The starting design is a 93-residue helical minibinder that lays its fifth helix across the strands of CheW, a chemotaxis protein from Paracoccaceae. The structures and effects described here are model predictions, and none has been checked by experiment.

Target sequence: MTDAAPEEVKLLTFCVGAESFCLDIMAVRELRTWSPPTPLPHAPSYLSGVINLRGTILPVLDLAARLGLPSVEATERHVIIVVETASQSAGLVVEAVHAIRPVARDLFEPMPPAARNGSEDCLASLALVGGQMVRVIDVSAILTDRRAFSA

Starting binder: NRSEEILYFILSGILRRAGIYKGVKSISDMIERVLRNNDLQRELAREIFKRLDPEERKEVLEEIYRINELLGIIIEVRLLREIREYIERRKRQ

Computed backbone of the complex, before any changes:
Amino acid sequence: MTDAAPEEVKLLTFCVGAESFCLDIMAVRELRTWSPPTPLPHAPSYLSGVINLRGTILPVLDLAARLGLPSVEATERHVIIVVETASQSAGLVVEAVHAIRPVARDLFEPMPPAARNGSEDCLASLALVGGQMVRVIDVSAILTDRRAFSA
Amino acid sequence: NRSEEILYFILSGILRRAGIYKGVKSISDMIERVLRNNDLQRELAREIFKRLDPEERKEVLEEIYRINELLGIIIEVRLLREIREYIERRKRQ
């Protein structure tokens, strides 16, 4: 009767500038304190460079720039969130991480169509976290190559 | 308290094996050294997972959070991944 508890998603909450975001912990491989990535020539402005994670080369994205938000120069107080999908991994630079919060799936809401402004193309949904609506990052969308690379 | 003693034991072992225990002055100092080294962060999470039962893991994680919130989050992410991978290996058997 109640032995099928509502499914919860653990969300890692973090900030980029004045904006709060979250993402599904299942997509998170690890967190690292920031250190400068190796720059790549001719890369888009949101691609900060690469790091060597235990023998694997990972791209590191300035998440503010990737989302079309104002970006600041990263410092050692920043955090790299290493995310992965079935086929890709990358580091996302964020200004601070805040908490890991369990959130019931029925507290997730789709993005409203009227709120789209480009930066929300990389958002999966909204979630009610601690009484506030927080934007949920779509990890697959963040990692999907913008066609500007290949065009 | 007991969770602090457990944390101290695990941290001192990690730092001794890494050759950077000398000159440690406090558990806060140990935490700071781990925070600066991603490999030690991974080892800490693995030691917590391997050595402790679920209640002890919760208590030790809370102690880490009390001393340094960022390290608390880092370790929790790694610990959740260790647990998930353990469960997945059991399902394949």

Along that helix, the binder's I73, I74 and V77 cover a patch formed by the target's L31, V97, H98 and I100, while binder R78 and R81 form salt bridges with target E30 and E84. From helix 3, binder N38 and R42 reach target R32 and R54. Each design is made from, and compared with, the baseline, meaning the best version so far.

The first design, I10L in helix 1, ranks lower. Neither side chain keeps contact with CheW, so the interface doesn't explain the loss. Moving the branch point may disturb the binder's own packing.

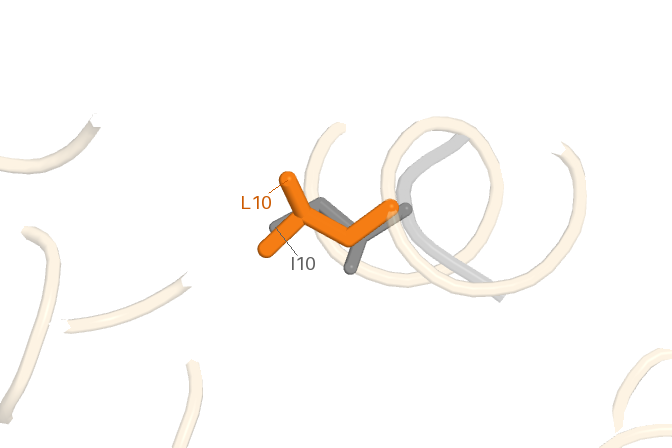
I10L, with no target residue near enough to draw; close-ups show old side chains in gray, new ones in orange and target residues in blue. The close-ups each come from a single predicted structure, whose polar contacts are dashed; the text follows the consensus of the predictions, so the two can differ.

L70I, in helix 5, is expected to hurt. The leucine grazes the target's T33, V79 and V97, whereas isoleucine holds none of those contacts. Branching closer to the backbone probably leaves it poorly shaped to reach them.

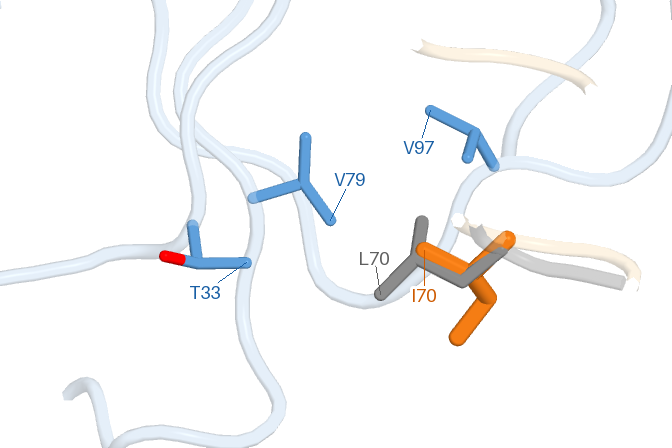
L70I beside target T33, V79 and V97.

With I74V, the modelled interaction gets weaker. Both residues rest against target L31, but valine is a carbon shorter and presumably buries less of that hydrophobic side chain.

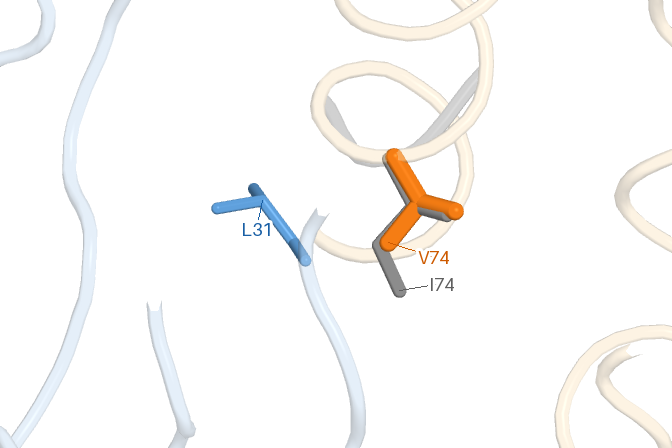
I74V beside target L31.

E69H is predicted to boost binding. The glutamate, in helix 5, only brushes target H98, while histidine hydrogen-bonds to that residue's backbone. An exposed strand backbone offers polar groups in fixed positions, and satisfying one plausibly accounts for the gain. H69 joins the baseline.

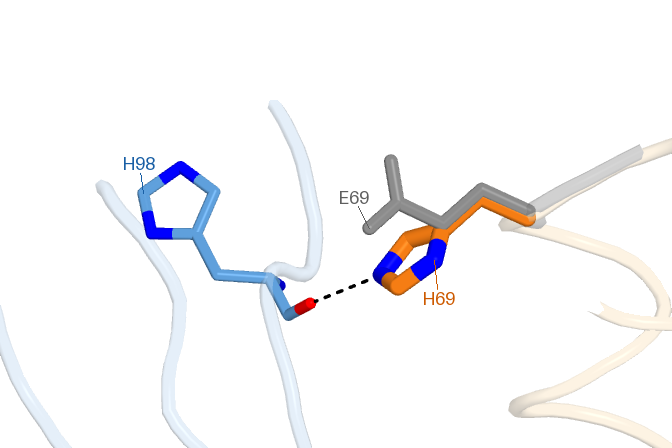
E69H beside target H98.

Combining E76R with R84H ranks much lower. In the binder, position 76 still lies against target I100 and position 84 against target M26, but the new arginine puts a positive charge near target K10. Repulsion is a reasonable suspect, although neither mutation is tried alone.

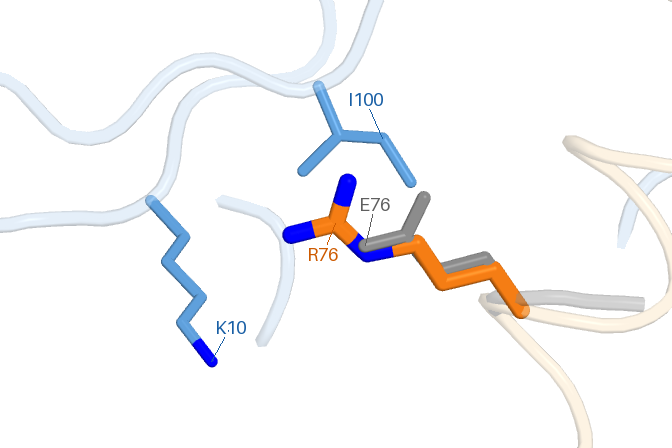
E76R beside target K10 and I100.

Predicted binding is reduced by Y65F, in helix 4. The tyrosine makes glancing contact with target I100, which phenylalanine doesn't maintain. The hydroxyl may supply the necessary reach or help position the ring.

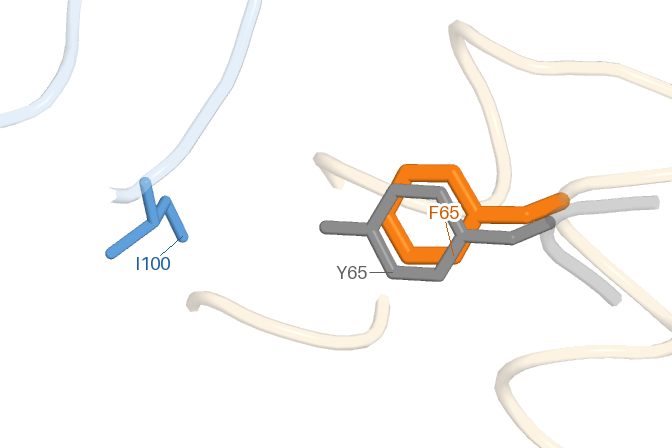
Y65F beside target I100.

H69F together with L80F is expected to hurt badly. F69 leans on target H98 but cannot make histidine's hydrogen bond, and binder I73 loses its own contact with H98. Meanwhile F80 presses against target K10, I25 and M26, where leucine only skimmed K10 and I25. Added contact evidently doesn't guarantee a better design. The lost bond may be responsible, but so may the bulk at position 80.

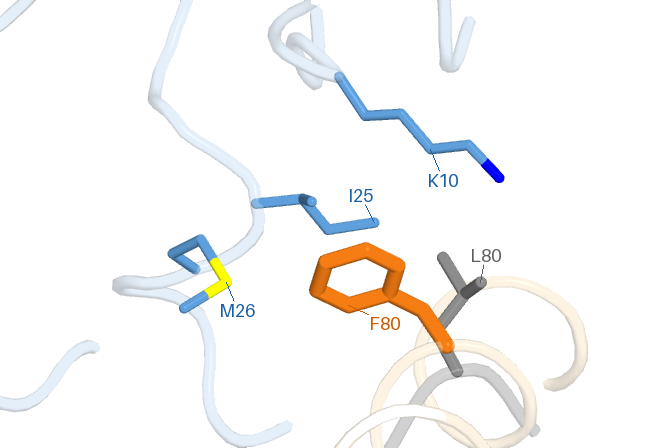
L80F beside target K10, I25 and M26.

R78Y leaves predicted binding essentially unchanged. Arginine forms a salt bridge with target E30 but also sits near the positive target R54. Tyrosine stays against E30 and hydrogen-bonds to it without that like-charge pairing, and binder V77 picks up contact with E30 too. These effects may roughly cancel, and the baseline keeps R78.

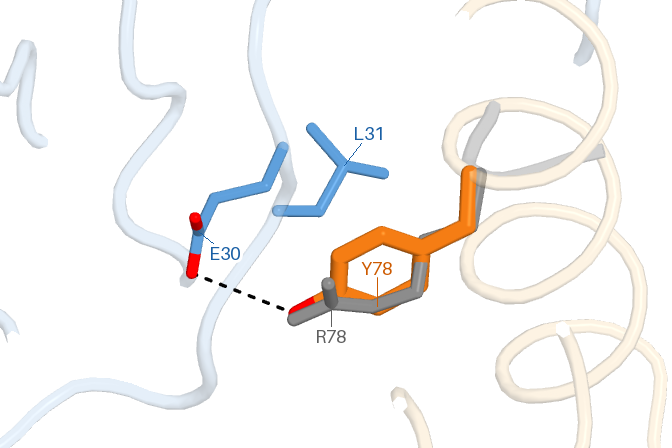
R78Y beside target E30 and L31.

A design carrying I73F and V77A ranks far below the baseline. The original residues both contact target L31, with I73 also covering V97, H98 and I100. The mutant can't be placed reliably on CheW, so there are no new contacts to interpret. The ring could crowd the patch, the alanine could leave a gap, or both.

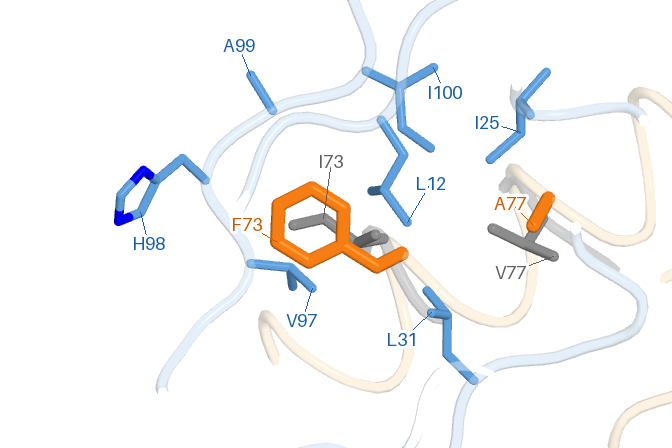
I73F and V77A with target L12, I25, L31, V97, H98, A99 and I100.

H69N ranks about level with the baseline. Asparagine preserves the hydrogen bond to the backbone of target H98, while binder I73 gains contact with target A99 and binder V77 with target I25. This suggests that the bond matters more than the histidine ring. H69 stays.

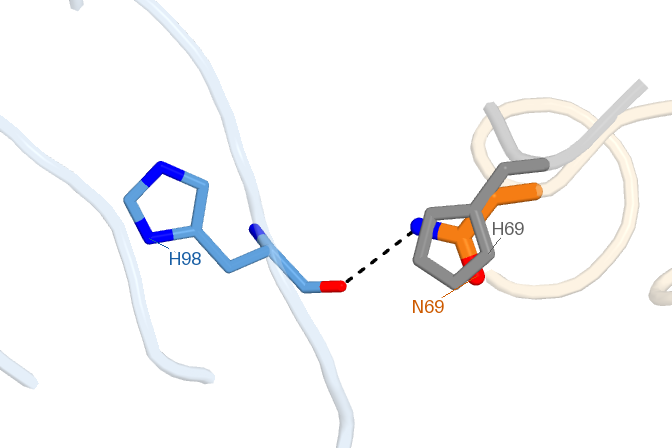
H69N beside target H98.

The modelled interaction gets much weaker with L70E plus R81S. Glutamate at 70 retains only a light touch on target V79, bringing a charge next to a nonpolar side chain. Serine at 81 hydrogen-bonds to the backbone of target R29, but gives up arginine's packing against R29 and its salt bridge to E84. Binder V77 gains contact with target E30, and binder R78 ends up near the like-charged target R32. Either mutation could drive the loss.

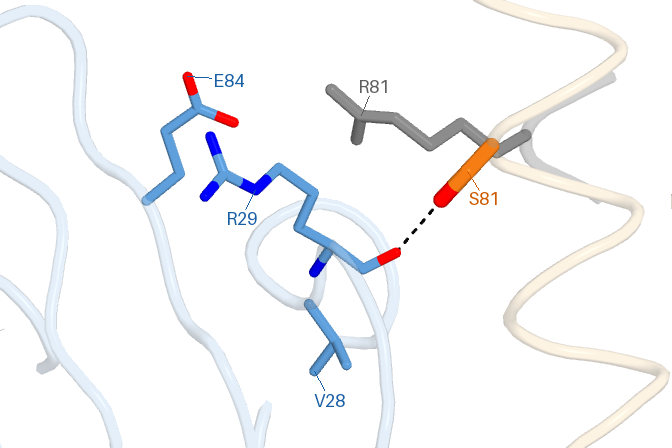
R81S beside target V28, R29 and E84.

H69P with L70K is predicted to diminish binding sharply. Proline loses the hydrogen bond to target H98 and, lacking a backbone NH, may distort the helix. Lysine trades leucine's light contacts with target T33, V79 and V97 for equally light ones with target T33, E76, R77, H78 and V79. The lost bond fits the other results at position 69, though the two mutations' effects can't be separated.

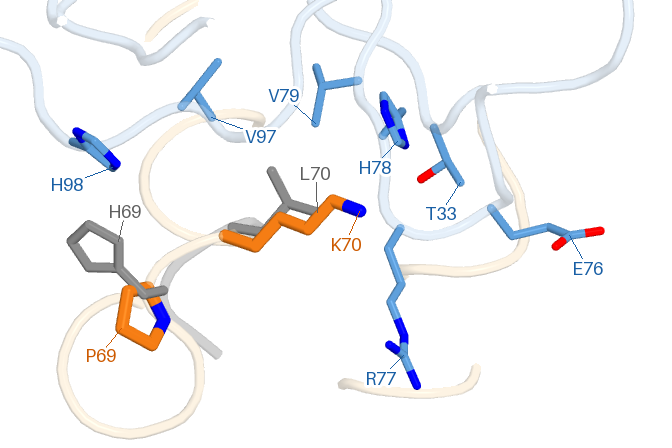
H69P and L70K with target T33, E76, R77, H78, V79, V97 and H98.

Predicted binding is improved by N38P together with I73L. In helix 3, proline only brushes target R32, which asparagine sat firmly against. Leucine at 73 keeps V97, H98 and I100 on the target and exchanges L31 for A99, while binder V77 gains contact with target E30. Leucine may seat the helix better along this strand, but proline could contribute by stiffening the binder's backbone. Neither can be credited alone, and both enter the baseline.

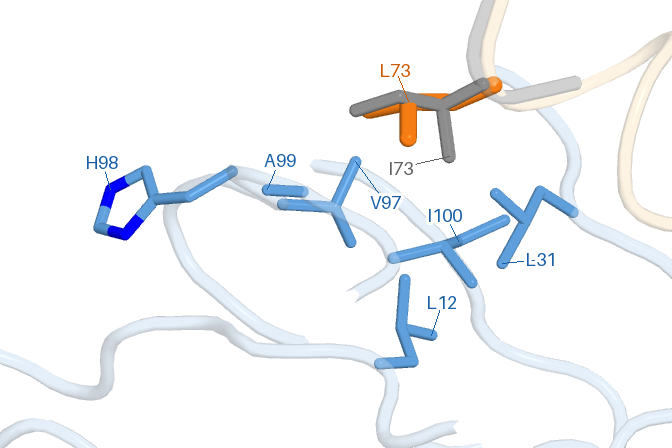
I73L beside target L12, L31, V97, H98, A99 and I100.

I20M makes no real difference to the ranking. This loop position has no lasting contact with CheW as either residue, and it seems to tolerate the more flexible methionine. The baseline keeps I20.

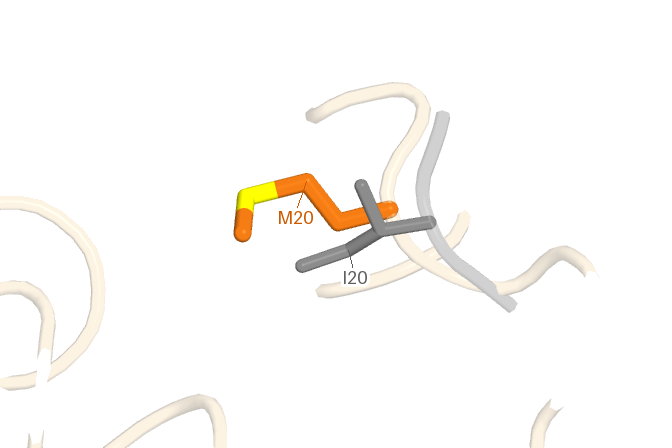
I20M, with no target residue close enough to show.

For I27L, in helix 2, predicted binding is about the same. Neither isomer engages the target, and the binder apparently accommodates both, so I27 is retained.

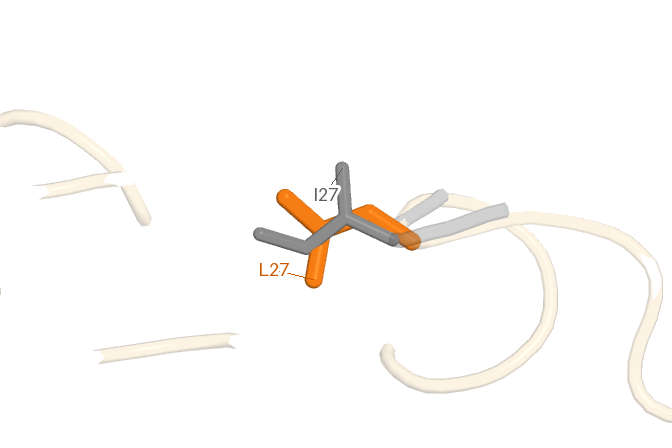
I27L, with no target residue within drawing range.

The best design overall carries N38P, E69H and I73L. It ranks higher than the start, and its interface is predicted with confidence.

Final binder: NRSEEILYFILSGILRRAGIYKGVKSISDMIERVLRNPDLQRELAREIFKRLDPEERKEVLEEIYRINHLLGLIIEVRLLREIREYIERRKRQ

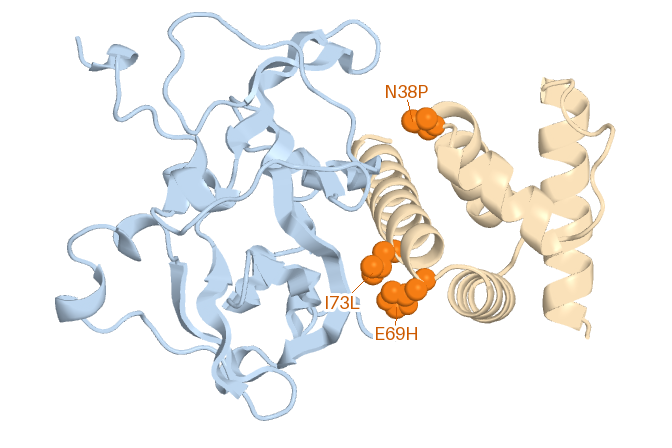
The final complex, with the target in pale blue, the binder in pale orange and the side chains that differ from the start as orange spheres.

For this face of CheW, the predictions favor a helix with a closely fitted aliphatic center. Binder L73 covers target V97 through I100, I74 and V77 cover target L31, and L70 reaches target V79. Shape seems to matter as much as hydrophobicity, since isoleucine at 70 and valine at 74 both rank lower. Beside this center, position 69 does best with histidine or asparagine, which hydrogen-bond to the backbone of target H98, and position 65 prefers tyrosine to phenylalanine.

Farther along the helix, the favored design keeps R81 bridging to target E84, with L80 and R84 against target I25 and M26. Position 78 can engage target E30 through either arginine or tyrosine. The changes to be wary of are a positive charge at 76 near target K10, charges at 70, phenylalanine or proline at 69, phenylalanine at 73 or 80, histidine at 84, and short side chains at 77 or 81. Each of those appears only in a double mutant, so the predictions count against the combinations more firmly than against any single mutation.